# Fitting a helical minibinder to Homer 3

This site on Homer protein homolog 3 (isoform 3) poses a mixed chemical problem. Its strands carry aromatic rings beside threonines and a glutamine, with a basic loop and a hydrophobic helix nearby. A binder must cover nonpolar surface while compensating any polar groups it takes away from water.

Target sequence: MSTAREQPIFSTRAHVFQIDPATKRNWIPAGKHALTVSYFYDATRNVYRIISIGGAKAIINSTVTPNMTFTKTSQKFGQWADSRANTVYGLGFASEQHLTQFAEKFQEVKEAARLAREKSQDGWGGPQSALVVGSFGAVFELLIV

Starting binder, 63 residues: EEEVEWTPEMVREAQRELAERVREEARRRGMTPEEVLKEFARENPGDILMAVVILYYILRYEQ

A model of the two together, with the target as the first chain:
Amino acid sequence: MSTAREQPIFSTRAHVFQIDPATKRNWIPAGKHALTVSYFYDATRNVYRIISIGGAKAIINSTVTPNMTFTKTSQKFGQWADSRANTVYGLGFASEQHLTQFAEKFQEVKEAARLAREKSQDGWGGPQSALVVGSFGAVFELLIV
Amino acid sequence: EEEVEWTPEMVREAQRELAERVREEARRRGMTPEEVLKEFARENPGDILMAVVILYYILRYEQ
């Protein structure tokens, strides 16, 4: 019997931020220093994840779904919304090349997640997840108040 | 590859750059920034919260 250690699909270093849930405008840093941020395949659940660990805590544990978009906010900062976690994660990179590499990998992983879902009898992230994103108008009404 | 410091102020500057691009897109299309973001969220249901975050930034600096 042997157990192979799982290896990340891709890893990088970035400063991690999350949107403040109370204000939706302020970005909360995970710390002063860059963290390792990695793409993983979770074979048990047949999903792809972005994971970052800070100390003993998972700072990011985001399942990548086909309906997510990675946005290159600036030349060195990118962000994506995770509706299941009800947050927006942001990554500050050392260079434009690092951001671009992460963004390109995001597209590859997003497509892999789509294919994995299509081959599963009990697809994850399908129409049932639409309840999380609900009525678009209702979300905007909350913001306009 | 060298680590570069990132502060919350730098992140806010990045958000301003994104908001400016949304405004430019709105101007190019003859639309409001709100209409651009609604279209984005409708086409990308997983990104409603992203659209919300950007809209908050735009509205706070236009009032």

All structures and binding outcomes here are predicted by computation, and none comes from an experiment.

Binder helix 1 lies across the target's strands, while helices 2 and 3 reach its hydrophobic helix. Each trial alters the running best, initially the starting binder. Target residues are always identified as such, and all others belong to the binder.

## Trial 1: Trp11 and Val46

Tryptophan in place of Val11, with valine in place of Gly46, is predicted to impair binding severely. Val11, on helix 1, nestles against target Phe17, Trp27 and Phe77, while Gly46, on helix 3, only grazes the target. The variant has no reliable bound model. An indole may crowd the aromatic cluster, although replacing glycine could also strain the backbone.

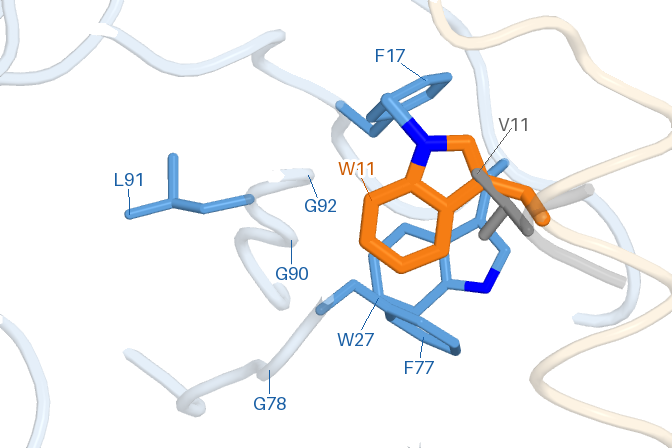
Tryptophan in place of Val11 near target Phe17, Trp27 and Phe77, with the old side chain gray, the new one orange and target residues blue. Each close-up shows one of several predicted models, with close polar atoms joined by dashes; a bond that most other predictions lack is treated as absent in the text.

## Trial 2: Arg15 and Ile56

With arginine in place of Gln15 and isoleucine in place of Tyr56, predicted binding is greatly reduced. Gln15, on helix 1, rests on target Trp27 and hydrogen-bonds to target Gln79. Tyr56, on helix 3, lies against target Lys24 and Arg25. The variant cannot be placed with confidence. Arginine may fit poorly where a neutral amide sits, but either substitution could be responsible.

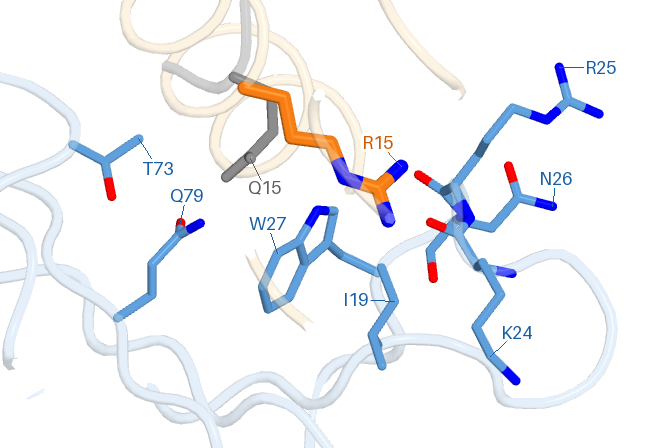
Arginine in place of Gln15, overlaid on the earlier pose, near target Trp27 and Gln79.

## Trial 3: Ser8 and Thr11

Serine in place of Pro8 and threonine in place of Val11 are together predicted to be very damaging. Pro8 touches target Phe17 and Pro29, so both substitutions bring hydroxyls to a nonpolar patch. No dependable complex emerges, perhaps because burying unpaired hydroxyls is costly.

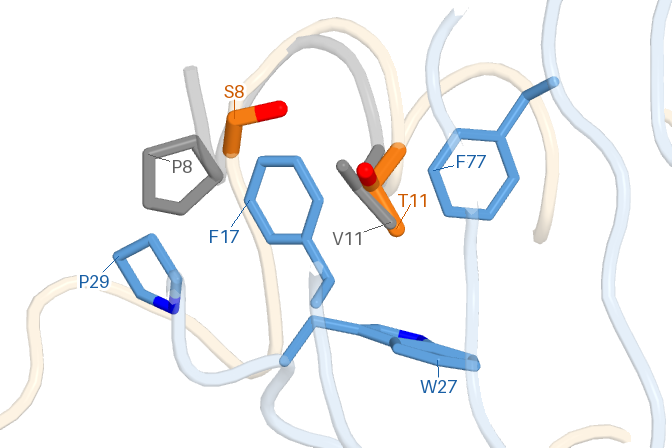
Serine in place of Pro8 and threonine in place of Val11, overlaid on the earlier pose, near target Phe17, Trp27, Pro29 and Phe77.

## Trial 4: Phe37 and Phe60

Phenylalanine in place of both Leu37 and Arg60 is predicted to impair binding. Leu37, on helix 2, brushes target Phe140, and Arg60, on helix 3, sits near the like charge of target Arg25. Neither new ring finds a lasting partner, so any relief of repulsion seems outweighed. The starting binder remains the running best.

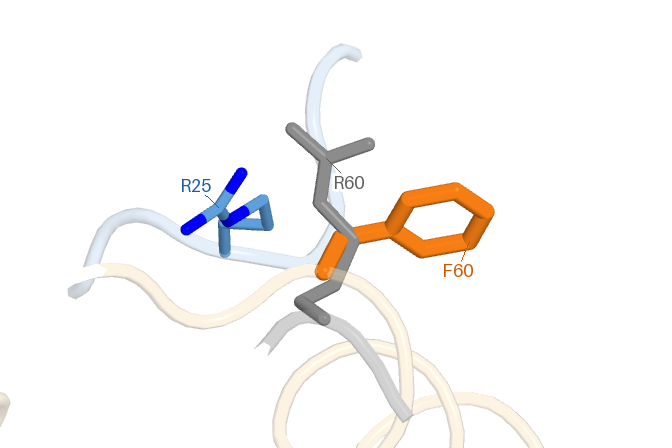
Phenylalanine in place of Arg60, shown with target Arg25.

## Trial 5: Ser1 and Gln17

Predicted binding is improved by serine in place of Glu1 and glutamine in place of Glu17, and both are carried forward. The terminal residue, formerly free, now grazes target His98. Position 17, on helix 1, skims target Thr73 and Ser74 as before, and Pro8 loses its contact with target Pro29. Two negative charges disappear, but the contacts do not explain the gain.

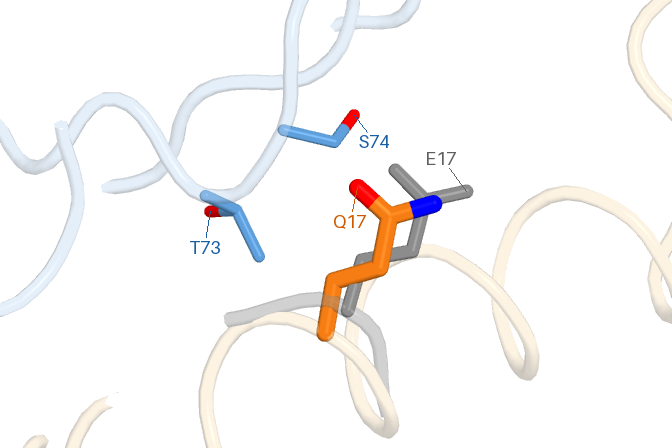
Glutamine in place of Glu17, near target Thr73 and Ser74.

## Trial 6: Val15 and Gln50

Valine in place of Gln15, with glutamine in place of Met50, is predicted to be highly damaging. Met50, on helix 3, lies against target Gln79, Trp80 and Val88. Valine cannot reproduce the hydrogen bond from Gln15 to target Gln79, a plausible cause, but the variant offers no trustworthy pose and the two effects are not separated.

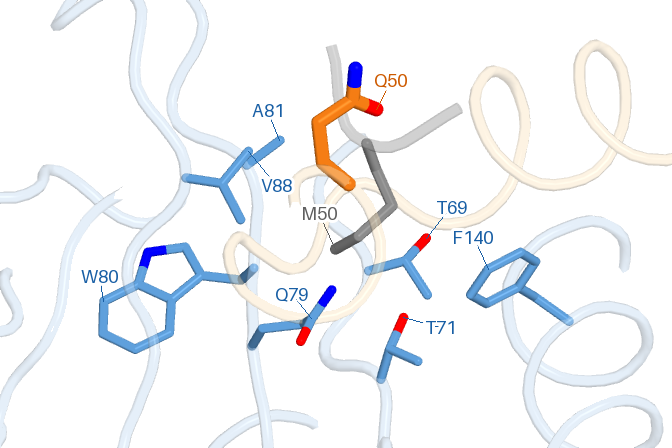
Glutamine in place of Met50, overlaid on the earlier pose, near target Gln79, Trp80 and Val88.

## Trial 7: Leu8 and Gln50

Leucine in place of Pro8, with glutamine in place of Met50, is predicted to improve binding, and both join the running best. Where proline has no stable contact, leucine reaches target Phe17, Trp27 and Pro29. Gln50 stays against target Gln79 and adds hydrogen bonds to target Thr71 and the backbone of target Thr69, although Leu49 leaves target Val88.

Each side chain suits its surroundings, hydrocarbon against rings and amide among polar groups, so either may contribute. The result also points to Val15 as the likelier problem in trial 6.

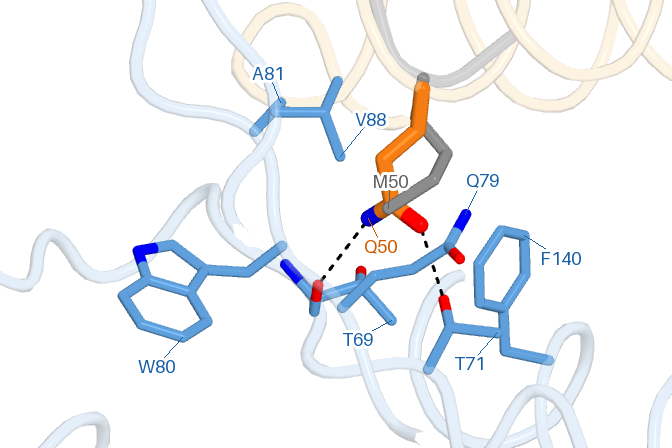
Glutamine in place of Met50, near target Thr69, Thr71 and Gln79.

## Trial 8: Met18 and Tyr50

With methionine in place of Leu18 and tyrosine in place of Gln50, predicted binding is reduced. On helix 1, methionine covers target Thr71 and Thr73 just as leucine does. Tyrosine keeps the hydrogen bond to target Thr71 but loses the one to the backbone of target Thr69. Its bulky ring may suit this polar site less well than an amide.

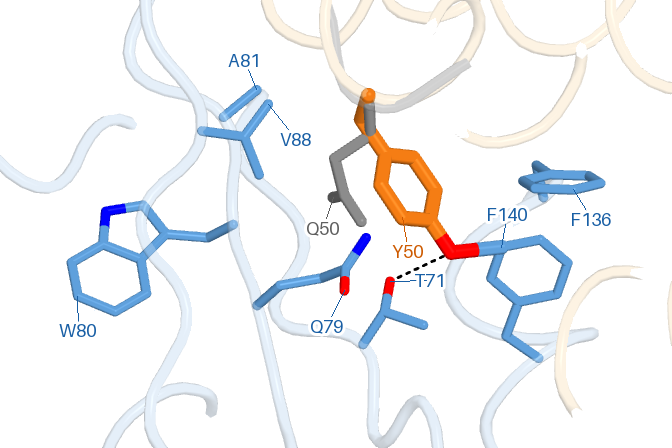
Tyrosine in place of Gln50, near target Thr71 and Gln79.

## Trial 9: Asn50 and Tyr60

Asparagine in place of Gln50 and tyrosine in place of Arg60 are predicted to be tolerated, but are not kept. The shorter amide gives up the backbone of target Thr69 and hydrogen-bonds to target Thr71 and Gln79. Tyr60 leans on target Arg25, where arginine has no steady contact. Elsewhere, Lys38 gains target Phe140 and a salt bridge to target Glu141, and Arg42 meets target Phe136. Gains and losses may cancel.

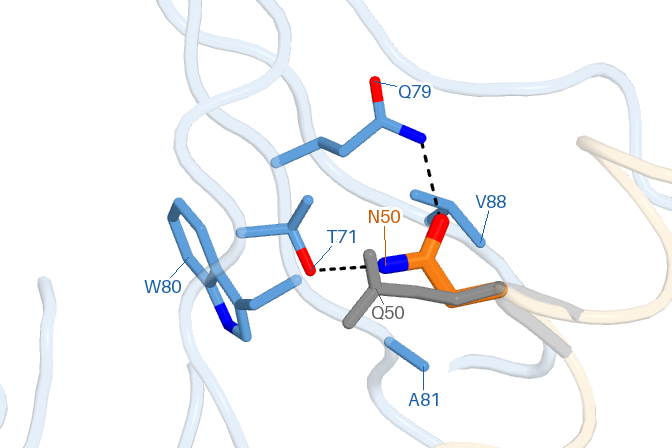
Asparagine in place of Gln50, with the old binder overlaid on the new pose, near target Thr71 and Gln79.

## Trial 10: Ser14 and Ala18

Serine in place of Ala14, with alanine in place of Leu18, is predicted to be damaging. Position 14, on helix 1, stays against target Phe77 and gains hydrogen bonds to target Thr73 and Ser74. Ala18 retains target Thr73 but loses target Thr71. The new bonds may not repay serine's desolvation, its weaker helix preference or the lost packing.

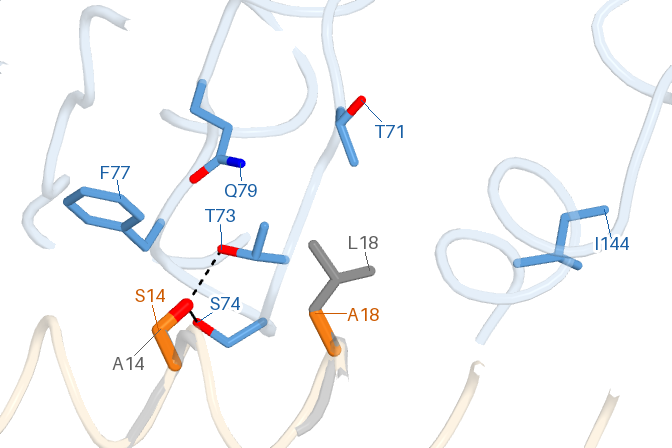
Serine in place of Ala14 and alanine in place of Leu18, near target Thr71, Thr73, Ser74 and Phe77.

## Trial 11: Ile7 and Tyr40

Predicted binding is sharply reduced by isoleucine in place of Thr7 and tyrosine in place of Phe40. Loop residue 7 goes from grazing target Phe17 to lying against target His15, Phe17, Phe77 and Gly92, while position 40, on helix 2, loses target Phe140. The binder sits differently, so the new contacts may come at the expense of the original fit.

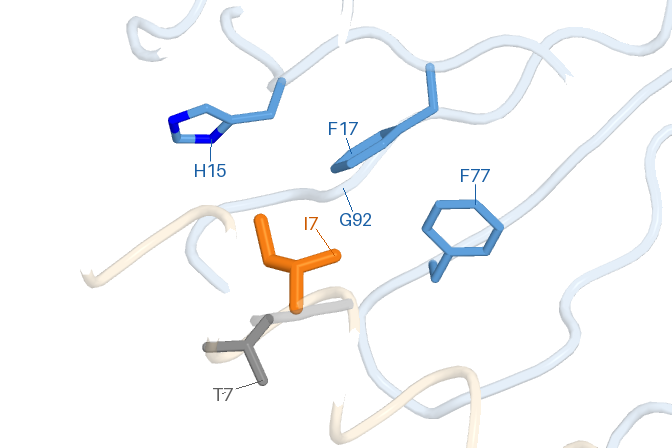
Isoleucine in place of Thr7, with the old binder overlaid on the new pose, near target His15, Phe17 and Phe77.

## Trial 12: Val15 and Ile44

Valine in place of Gln15, with isoleucine in place of Asn44, is predicted to impair binding greatly. Asn44, in a loop, touches target Phe136 in the running best, and the variant yields no credible complex. Gln15 replacement again accompanies a large loss, suggesting that its amide matters, though it is never changed alone.

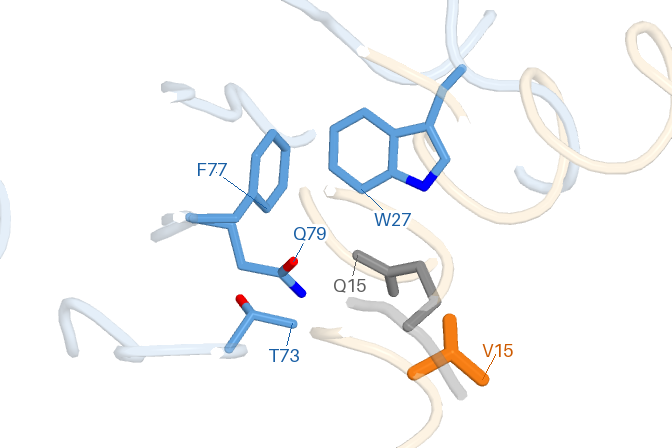
Valine in place of Gln15, overlaid on the earlier pose, near target Trp27 and Gln79.

## Trial 13: Ile11 and Ser21

With isoleucine in place of Val11 and serine in place of Arg21, predicted binding is greatly reduced. Arg21, on helix 1, hydrogen-bonds to the target backbone at Lys72, Thr73 and Leu143. Serine probably cannot reach that far, and isoleucine may overfill the aromatic cluster. With the variant's position uncertain, both explanations remain open.

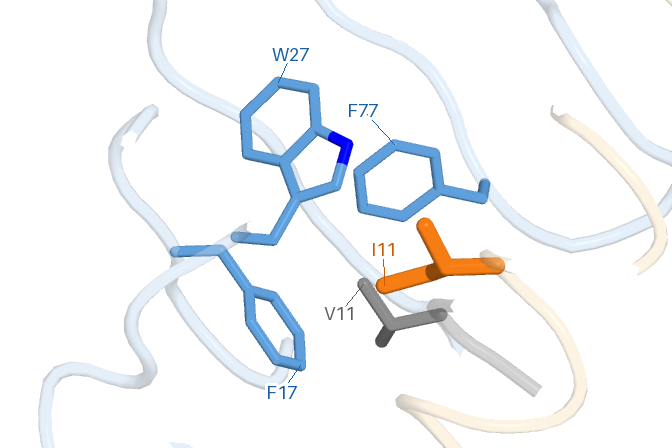
Isoleucine in place of Val11, near target Phe17, Trp27 and Phe77.

## Trial 14: Trp40 and Asn47

Tryptophan in place of Phe40 and asparagine in place of Asp47 are predicted to be advantageous, giving a new running best. Position 40 leaves target Phe140 and only brushes target Thr69 and Thr71. On helix 3, Asn47 keeps the hydrogen bond to the side chain of target Thr69 but loses aspartate's backbone bond and packing.

These local changes do not explain the gain. It may arise nearby, where Asn44 now hydrogen-bonds to the backbone of target Asn67, and Gln50 to target Gln79.

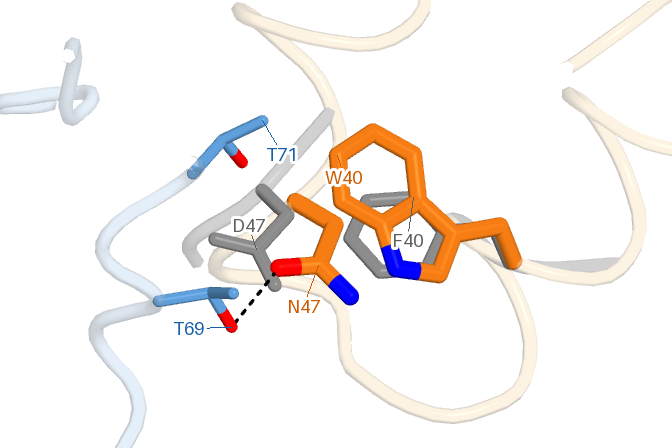
Tryptophan in place of Phe40 and asparagine in place of Asp47, with the old binder overlaid on the new pose, near target Thr69 and Thr71.

## Trial 15: Ala38 and Ile52

Alanine in place of Lys38 and isoleucine in place of Val52 leave predicted binding essentially unchanged, and neither is kept. Position 38, on helix 2, loses target Phe140 and the salt bridge to target Glu141. Position 52, on helix 3, trades target Phe140 and Leu143 for target Lys24. The salt bridge appears dispensable, as exposed ion pairs often are.

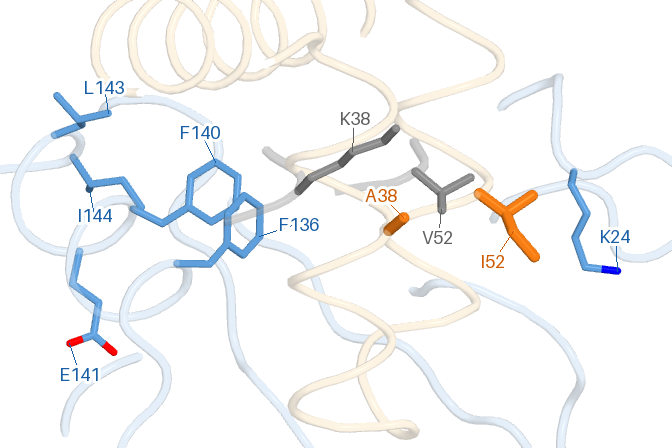
Alanine in place of Lys38 and isoleucine in place of Val52, shown with target Lys24, Phe140 and Glu141.

## Trial 16: Ser40 and Leu60

Serine in place of Trp40, with leucine in place of Arg60, is predicted to be tolerated, and the running best stands. Ser40 merely skims target Phe140, and Leu60 loses a faint contact with target Asn26. The binder shifts, letting Tyr57 meet target Trp27 and hydrogen-bond to the backbone of target Arg25. Either this compensates or the indole contributes little.

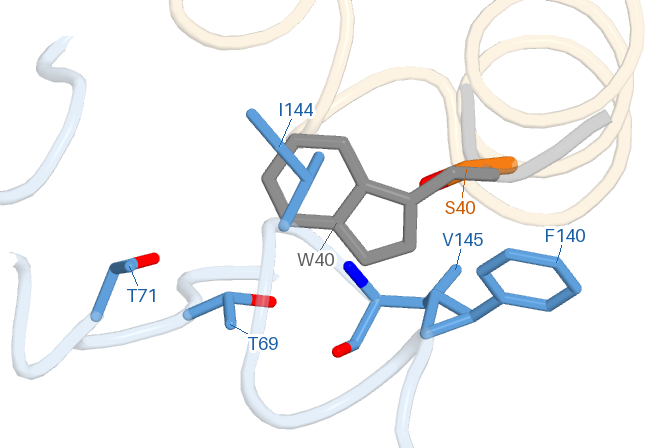
Serine in place of Trp40, shown with target Thr69, Thr71 and Phe140.

## Trial 17: Tyr8 and Phe56

Predicted binding is about the same with tyrosine in place of Leu8 and phenylalanine in place of Tyr56, so neither is adopted. Tyr8 keeps target Trp27 but loses target Phe17 and Pro29. Phe56 holds target Lys24 and Arg25 and adds target Ile144, suggesting that the hydroxyl at position 56 is optional.

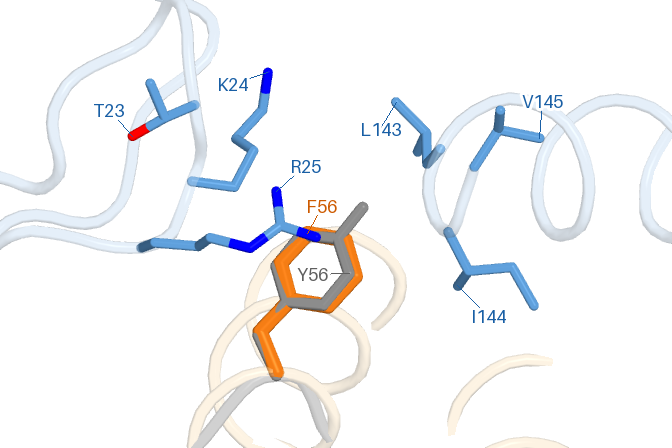
Phenylalanine in place of Tyr56, near target Lys24, Arg25 and Ile144.

## Trial 18: Ala18 and Asn56

Alanine in place of Leu18 and asparagine in place of Tyr56 are predicted to be tolerated, without displacing the running best. Ala18 again loses target Thr71. Asn56 stays against target Arg25 and hydrogen-bonds to the backbone of target Lys24, while Gln17, Gln50 and Val52 gain packing. These gains may offset the smaller side chain, or Ser14 may be the main liability in trial 10.

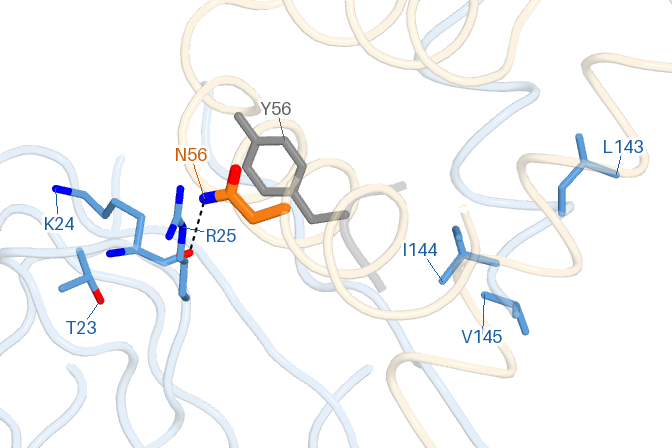
Asparagine in place of Tyr56, near target Lys24 and Arg25.

## The final design

The overall best comes from trial 14, and its predicted binding is greatly improved over the start. It carries Ser1, Leu8, Gln17, Trp40, Asn47 and Gln50, and its interface is modelled with confidence.

Final sequence: SEEVEWTLEMVREAQRQLAERVREEARRRGMTPEEVLKEWARENPGNILQAVVILYYILRYEQ

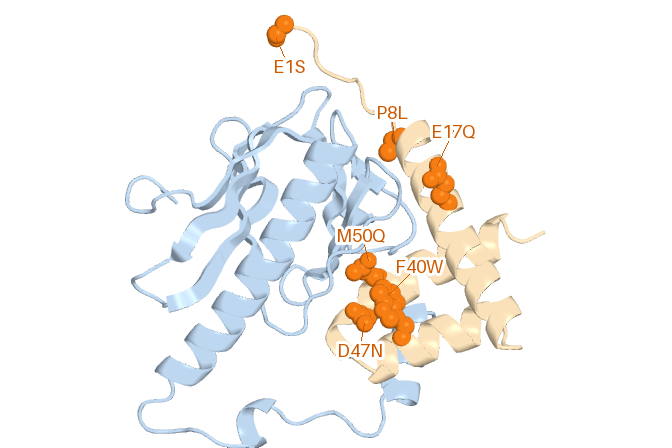
The final complex, with the target pale blue, the binder pale orange and side chains that differ from the start as orange spheres.

## What this target wants from a binder

The predictions favor nonpolar cover for target Phe17, Trp27 and Phe77, supplied by Trp6 (never varied), leucine at 8, compact valine at 11 and alanine at 14. Beside this patch they favor hydrogen bonding: Gln15 to target Gln79, Arg21 to the target backbone, Asn47 to target Thr69, and glutamine or asparagine at 50 to target Thr71 and Gln79.

Ile48 and Leu55 cover the target's hydrophobic helix in the model but are untested. Positions 38, 40, 52, 56 and 60 each accept some variation.

The predictions disfavor designs with larger or polar residues at 11, without Gln15 or Arg21, or with added rings that find no partner. Because every trial pairs two substitutions, these preferences for single positions remain inferences.